# Antibody Fv variants against Ycf54

The target is Ycf54 from Phaeophyceae: MDTPKCLTTYYFILASSDFLLVTEPVEEILRERVQHYRRIKKSTNFWLIRSPKFMESNQLVDLRGKVSKDCSAVVSLDKSFITWLKLRLNNVAVGSFVAPTDDITSPLASNFMV

The starting Fv, numbered sequentially along each chain, is: VH: QVQLQESGPGLVKPSETLSLTCTVSGFSVSYSNWHWVRQAPGKGLEWLGVIDKDGDTLYNTPFTSRLTISVDTSKNQFSLKLSSVTAADTAVYYCARQEYSVLDHWGQGTLVTVSS VL: EIVLTQSPDFQSVTPKEKVTITCRASQSVDDYLHWYQQKPDQSPKLLIKHASILHSGIPSRFSGSGSGTDFTLTINSLEAEDAATYYCQQVLDDPITFGQGTKLEIK

Modelled complex:
Amino acid sequence: MDTPKCLTTYYFILASSDFLLVTEPVEEILRERVQHYRRIKKSTNFWLIRSPKFMESNQLVDLRGKVSKDCSAVVSLDKSFITWLKLRLNNVAVGSFVAPTDDITSPLASNFMV
Amino acid sequence: QVQLQESGPGLVKPSETLSLTCTVSGFSVSYSNWHWVRQAPGKGLEWLGVIDKDGDTLYNTPFTSRLTISVDTSKNQFSLKLSSVTAADTAVYYCARQEYSVLDHWGQGTLVTVSS
Amino acid sequence: EIVLTQSPDFQSVTPKEKVTITCRASQSVDDYLHWYQQKPDQSPKLLIKHASILHSGIPSRFSGSGSGTDFTLTINSLEAEDAATYYCQQVLDDPITFGQGTKLEIK
């Protein structure tokens, strides 16, 4: 069954990199969630992205004005997971974007080079 | 100083809807997540659900068809409605604030009795 | 759902003694386990977060330990005001669940 290439909606939480990586190290929460997914044999469907390129998109101009310059995101195709994570954290922004588009060709791309 | 206070009718008839409000003072409901927990007389604590400033919720599984939690940021309040109640819903109902993953502030609790 | 089983259900205790309460999870909750104290006719009060971190303002006679499935709450020198029911809570997975409680009474 062949279908047209479709745009995919990505959901995310967003906060300053200091908050997500230092003050409330979300990696500990995500690590525990990965172990849970392994126990129930579910593939990991979320990603931590520092300095996400999708924030440069016109889809997110309103949100870009409300967050710090150095931000990080947790992105997922699973809206319920993002809602769960949002409810576990305080002081995070939430949003969504559609990709691939001319505006966002690589949904998980980062401006951060380690 | 963060304070939470439950309010609502203490007596509800079977099959009707239990309705409670938690009033928050000293802190904005927009900056945290908010829980309802209940305790039947002589029993342990039972988590009901959580809500955030945007109205997103998670409910304990047995309650998903009967429970509605809502938030009113303009009044600095959040509320619980539990439909189709029975005597098994008789309990002390607590509201609580979430800080990270813990419930660090609780209301004093309000007893709701389900009786004819 | 993750079931938390506490032991003992009830214990009559003497002041100044060491008291140990256990909590066993039906599956690993790593360190996402918290302890609450509920005195008679009062609301629950947070004691210990993440298995071992003492909450601000809680006396140092309280301590917690464990990870995974087996957790312990210890009161090193019991005081009369510690007569209460103690609950463990897991927050790793939905739904959030509590243990059935451990009631401590003073002899």
């Amino acid at each position: 069954m062949d279908t047209p290439k479709c745009l995919t909606t990505y959901y995310f939480i967003l906060a300053s990199s200091d908050f997500l990586l230092v003050t409330e190290p979300v990696e500990e929460i995500l690590r525990e969630r990965v172990q849970h997914y392994r126990r129930i044999k579910k593939s990991t469907n979320f990603w931590l992205i520092r300095s996400p390129k999708f924030m440069e998109s016109n889809q997110l101009v309103d949100l870009r004005g409300k967050v710090s310059k150095d931000c990080s995101a947790v992105v997922s195709l699973d809206k319920s997971f993002i809602t769960w994570l949002k409810l576990r954290l305080n002081n995070v922004a939430v949003g969504s974007f559609v990709a691939p588009t001319d505006d966002i060709t690589s949904p998980l791309a980062s401006n951060f080079m380690v | 100083q963060v304070q939470l206070q439950e309010s609502g009718p203490g007596l509800v008839k079977p099959s009707e809807t239990l309705s409670l409000t938690c009033t928050v003072s000293g802190f904005s409901v927009s900056y945290s997540n908010w829980h309802w927990v209940r305790q039947a007389p002589g029993k342990g604590l039972e988590w009901l659900g959580v809500i955030d400033k945007d109205g997103d919720t998670l409910y304990n599984t047995p309650f998903t068809s009967r429970l509605t939690i809502s938030v009113d940021t303009s009044k600095n309040q959040f509320s619980l409605k539990l439909s189709s109640v029975t005597a098994a819903d008789t309990a002390v109902y607590y509201c609580a604030r979430q800080e990270y993953s813990v419930l660090d502030h609780w209301g004093q609790g309000t007893l709701v009795t389900v009786s004819s | 759902e993750i079931v938390l089983t506490q032991s003992p259900d009830f214990q009559s205790v003497t002041p100044k003694e060491k008291v140990t309460i256990t909590c066993r999870a039906s599956q690993s909750v790593d360190d996402y386990l918290h302890w609450y104290q509920q005195k008679p006719d009062q609301s629950p009060k947070l004691l210990i977060k993440h298995a071992s971190i003492l909450h601000s303002g809680i006396p140092s006679r309280f301590s917690g330990s464990g990870s995974g499935t087996d957790f312990t709450l210890t009161i090193n020198s019991l005081e009369a005001e510690d007569a209460a029911t103690y609950y463990c809570q897991q927050v790793l997975d939905d739904p959030i669940t509590f243990g059935q409680g451990t009631k401590l009474e003073i002899k």

All structures and binding effects here are computed predictions, not measurements.

## CDR-L3 and CDR-H1

Step 1 makes light-chain V91→D and L92→H in the starting design, the first reference. The V91 backbone hydrogen-bonds to target R88, and L92 rests against target E32. Computed binding goes down. The variant has no reliably modelled pose, so its contacts cannot show which edit is responsible.

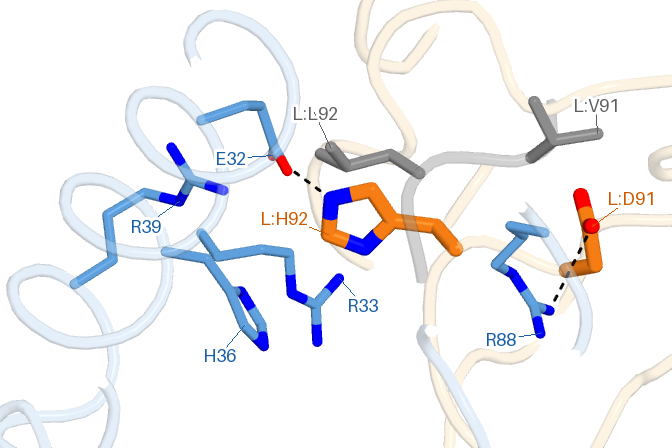
Light-chain V91→D and L92→H near target E32 and R88, with old side chains gray, new ones orange and target residues blue. Dashes in these pictures mark polar contacts in a single prediction; the text goes by what most predictions agree on, which may be fewer bonds.

Step 2 is heavy-chain N33→S, at an asparagine that hydrogen-bonds to the backbone of target L87. The edit is expected to reduce affinity sharply. No dependable pose emerges, but serine may be too short to reach that backbone.

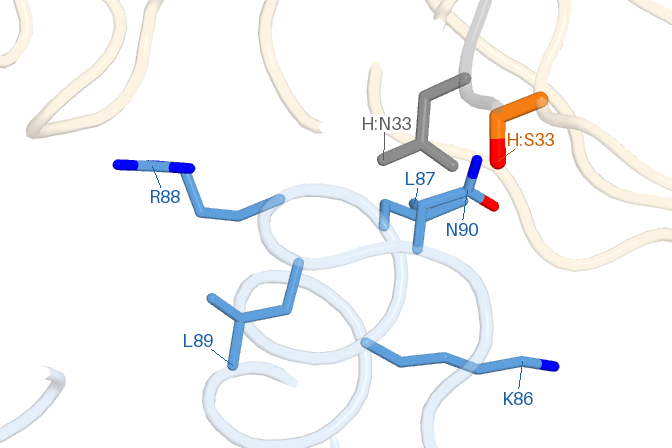
Heavy-chain N33→S beside target K86, L87 and R88.

## CDR-H2 and CDR-L1

Step 3 combines heavy-chain L58→Y with light-chain Y32→R. L58 grazes target W84 and L87, while Y32 lies against target I29. The variant is expected to be a much weaker binder. Its placement is uncertain; a charge beside nonpolar I29 or extra bulk at position 58 could each be the cause.

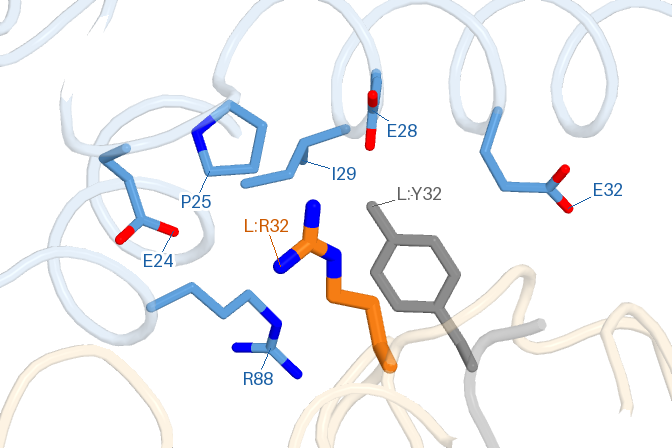
Light-chain Y32→R near target P25, E28 and I29.

Step 4 makes light-chain D30→G and D31→T. Neither aspartate has a consistent target contact. Computed binding goes up substantially, and this variant becomes the reference. T31 sits against target E28 and hydrogen-bonds to it through both backbone and side chain, while G30 brushes it. Heavy-chain S32 and N33 gain hydrogen bonds to target N90 and the K86 backbone, respectively. Removing two negative charges probably eases repulsion from E28, though the edits' shares cannot be separated.

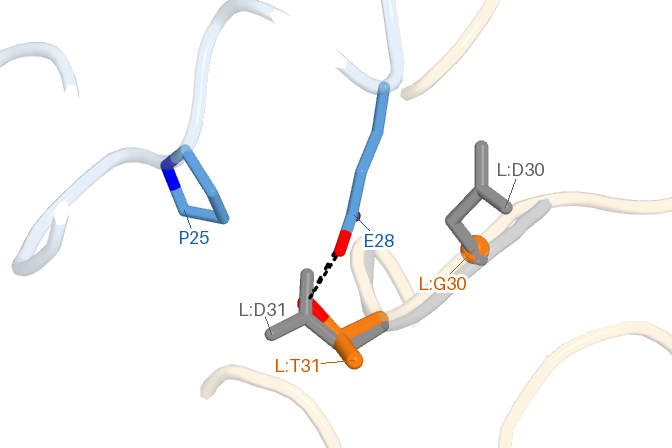
Light-chain D30→G and D31→T near target P25 and E28, with the old binder overlaid on the new pose.

## Around target L87 and E32

Step 5 is heavy-chain V50→M, where valine lightly contacts target L87. The edit is expected to reduce affinity greatly. Methionine presses against L87, but the two heavy-chain hydrogen bonds gained in step 4 disappear, as does the packing of heavy-chain L58 against target W84. The longer side chain may push its neighbours off the target.

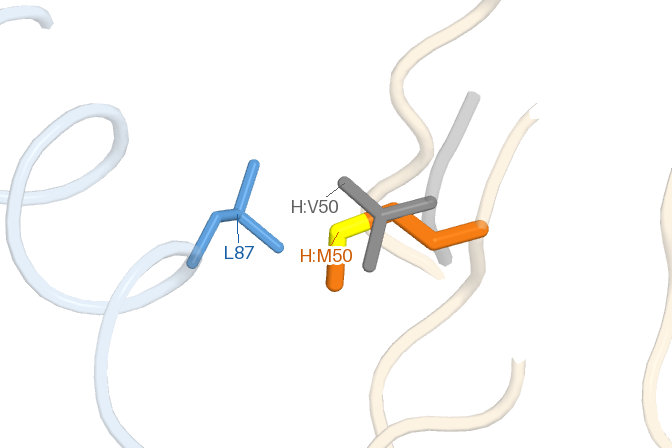
Heavy-chain V50→M beside target L87.

Step 6 is light-chain L92→F. The leucine nestles against target I29 and E32, and its backbone hydrogen-bonds to target R88. Computed binding drops steeply. Phenylalanine contacts target E32 and R33 but loses I29 and the R88 bond, and several heavy-chain contacts go too. The ring seems too bulky for the leucine's place.

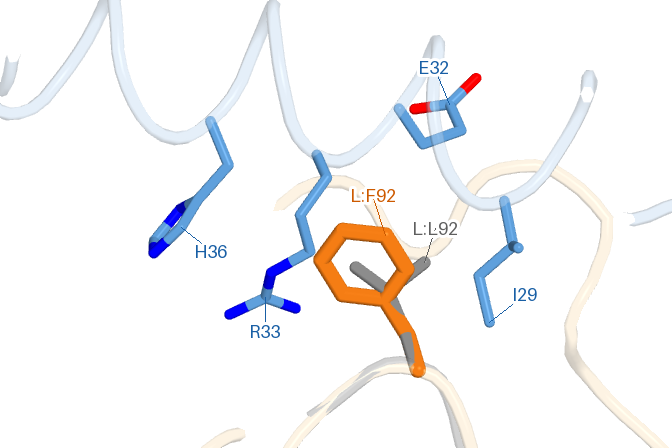
Light-chain L92→F near target I29, E32 and R33, with the old binder overlaid on the new pose.

Step 7 is heavy-chain D56→W. The aspartate forms a salt bridge with target K86 and lies against T83 and L87. A far weaker binder is expected. The complex is not modelled with confidence, but tryptophan cannot pair with the lysine's charge and may crowd the site.

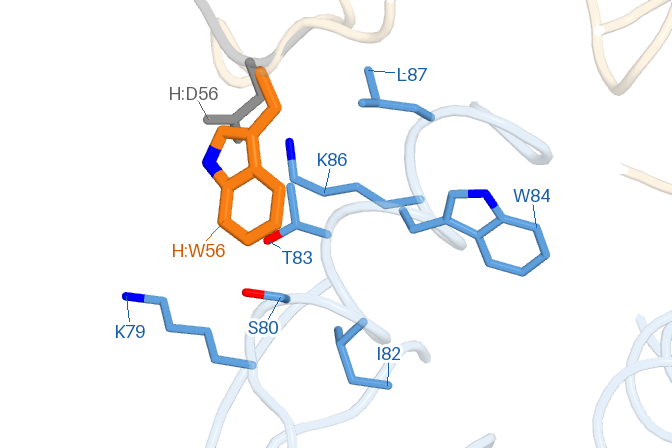
Heavy-chain D56→W near target T83, K86 and L87, with the variant overlaid on the reference pose.

Step 8 pairs heavy-chain V50→Y and D56→F, replacing the light contact with target L87 and the same salt bridge to K86. Computed binding falls sharply, with no trustworthy pose. Added bulk and lost charge are plausible causes, in line with steps 5 and 7.

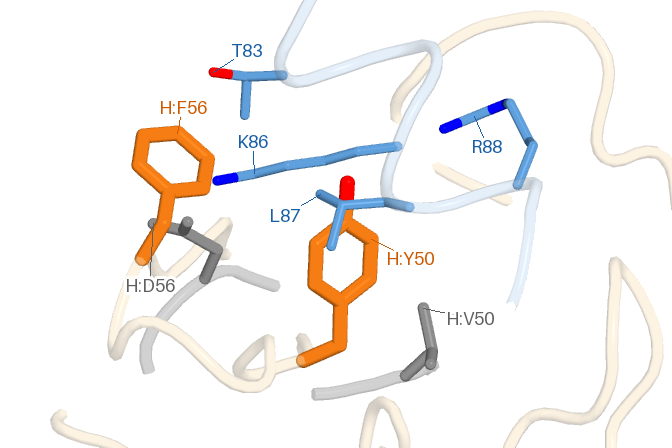
Heavy-chain V50→Y and D56→F near target T83, K86 and L87.

## CDR-L3 and CDR-H3

Step 9 is light-chain D93→G, at an aspartate salt-bridged to target R33. The edit is expected to enhance affinity and joins the reference. The bridge is gone, but the G93 backbone hydrogen-bonds to target R88. Glycine's flexibility may let the loop turn toward the arginine, outweighing the lost charge pair.

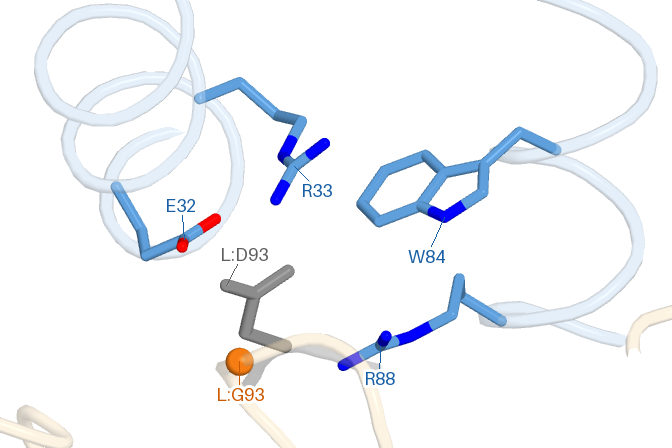
Light-chain D93→G near target R33 and R88.

Step 10 makes heavy-chain E99→G and V102→Y. E99 skims target N90 and N91, and V102 has no regular partner. Computed binding goes up, and both edits are carried forward. The G99 backbone hydrogen-bonds to N90, while Y102 just reaches target E24. Heavy-chain Q98 now lies against N90, and the backbone bond from heavy-chain Y100 shifts to the N90 backbone, although heavy-chain S101 loses a backbone bond to E24. The loop appears to fit more closely around N90, but neither edit is tested alone.

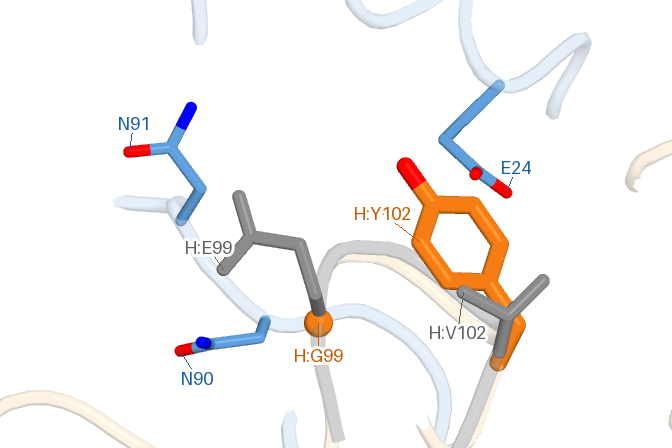
Heavy-chain E99→G and V102→Y near target E24, N90 and N91.

## Around target L87 and E28

Step 11 is heavy-chain T57→Y, where threonine makes marginal contact with target L87. Computed binding is essentially unchanged, and the reference keeps threonine. Tyrosine's contact is just as marginal, though heavy-chain N33 gains packing against L87. Position 57 probably points mostly away from the target.

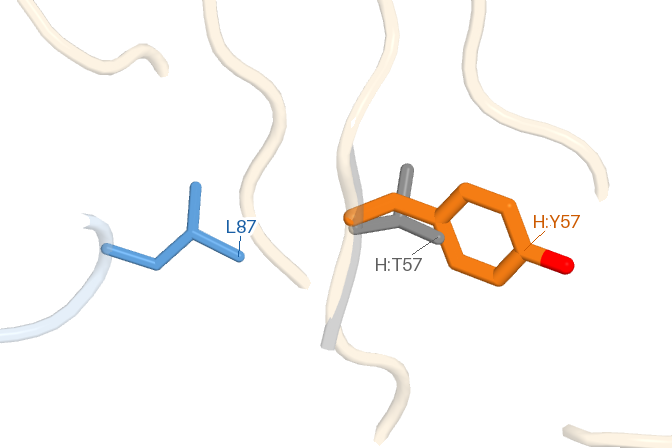
Heavy-chain T57→Y beside target L87.

Step 12 is light-chain T31→Y, replacing the residue that rests on target E28 and hydrogen-bonds to it. The edit is expected to reduce affinity strongly. Tyrosine keeps no stable target contact, and a new bond from light-chain Y32 to the target P25 backbone does not compensate. This suggests that the site needs a small polar side chain, beyond simply a neutral one.

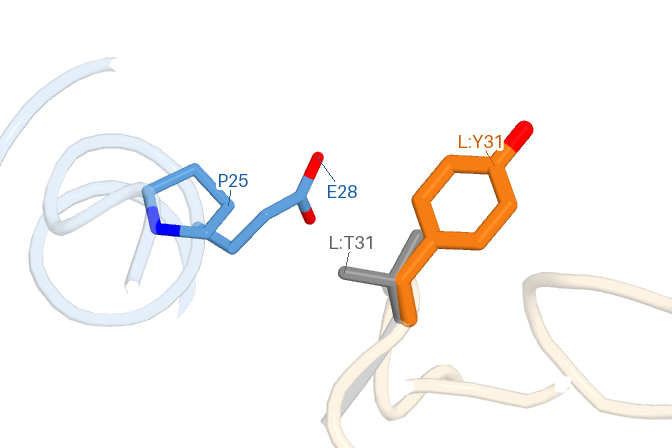
Light-chain T31→Y near target P25 and E28.

## Around target R88 and N90

Step 13 combines heavy-chain S32→T with light-chain G93→E. S32 hydrogen-bonds to target N90, and the G93 backbone to target R88. The variant is expected to be a weaker binder. T32 keeps its bond, but E93 only grazes R88. Despite some gains elsewhere, light-chain L92 loses its R88 bond, and heavy-chain Q98 and Y100 lose backbone bonds to N90. Losing glycine is the likelier cause, given step 9, but is not isolated here.

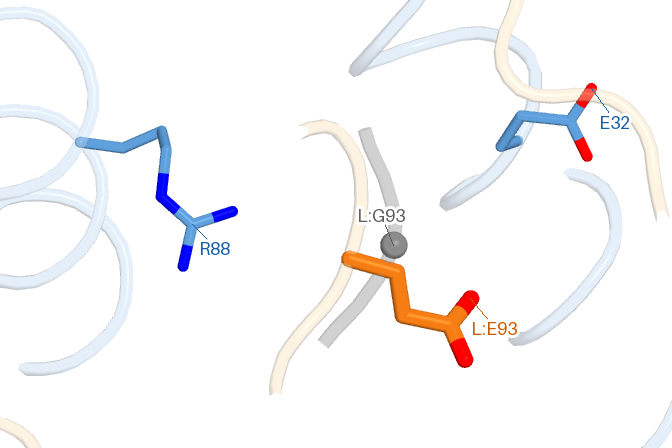
Light-chain G93→E near target E32 and R88.

Step 14 makes heavy-chain L58→Q and G99→E. L58 lies against target W84 and L87, and the G99 backbone bonds to target N90. Computed binding goes down. Q58 retains the packing and adds hydrogen bonds to target R88 and the W84 backbone, but E99 hardly meets N90, and light-chain L92 loses its R88 bond. The partial reversal of step 10 may be responsible, or glutamine may draw R88 away from the light chain.

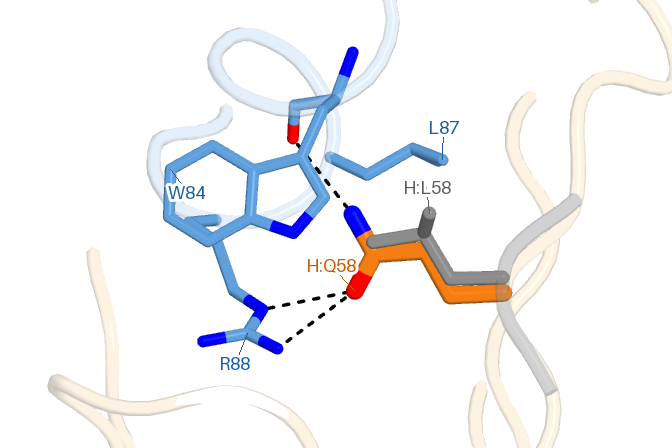
Heavy-chain L58→Q near target W84, L87 and R88.

Step 15 makes light-chain Q27→E and L92→W. Q27 brushes target E32 and R39; L92 contacts target E28, I29 and E32 and bonds through its backbone to R88. The pair is expected to reduce affinity greatly. E27 gains a salt bridge to R39, but W92 shifts toward target R33 and loses the R88 bond, and several heavy-chain contacts disappear. The resemblance to step 6 suggests that ring size is again the problem.

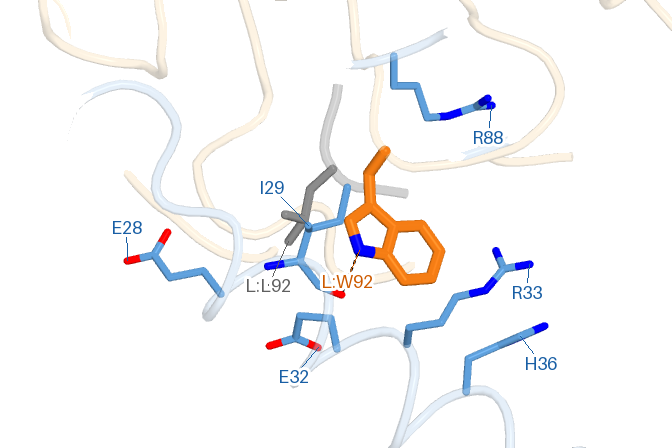
Light-chain L92→W near target I29, E32, R33 and R88.

## The whole interface

The best design is the reference from step 10, expected to be a much stronger binder than the start. It carries light-chain D30→G, D31→T and D93→G with heavy-chain E99→G and V102→Y, and its interface is modelled with confidence.

Its sequence is: VH: QVQLQESGPGLVKPSETLSLTCTVSGFSVSYSNWHWVRQAPGKGLEWLGVIDKDGDTLYNTPFTSRLTISVDTSKNQFSLKLSSVTAADTAVYYCARQGYSYLDHWGQGTLVTVSS VL: EIVLTQSPDFQSVTPKEKVTITCRASQSVGTYLHWYQQKPDQSPKLLIKHASILHSGIPSRFSGSGSGTDFTLTINSLEAEDAATYYCQQVLGDPITFGQGTKLEIK

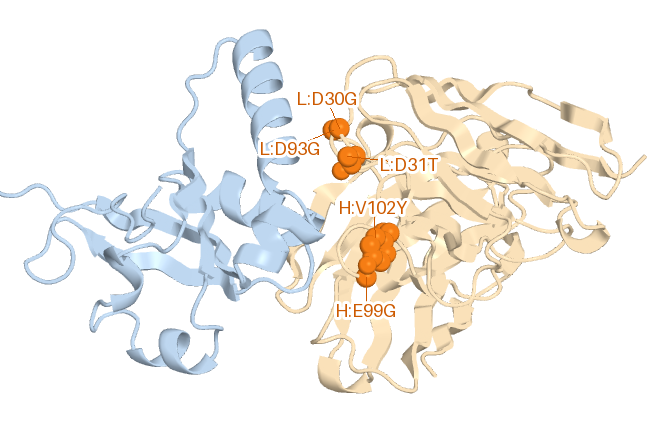
The final complex, with the target pale blue, the binder pale orange and side chains that differ from the start as orange spheres.

The predictions favor a binder that grips target K86 through N90. Heavy-chain D52, D54 and D56 supply negative charge around K86, heavy-chain N33 and Q98 offer amides to the target backbone, and heavy-chain L58 covers target W84 and L87. Target R88 takes backbone hydrogen bonds from light-chain 91–93, and N90 from heavy-chain 98–100, with glycine favored at light-chain 93 and probably at heavy-chain 99.

Along the acidic stretch from target E24 to E32, they favor small neutral residues at light-chain 30 and 31, especially threonine facing E28. Light-chain Y32 and L92 and heavy-chain Y100 provide the packing there.

They disfavor larger side chains at heavy-chain 50, aromatic rings at heavy-chain 56 and light-chain 31 and 92, shortening heavy-chain N33, and acids near target E28. An added contact is a poor trade when it disturbs the hydrogen bonds to target K86, R88 and N90.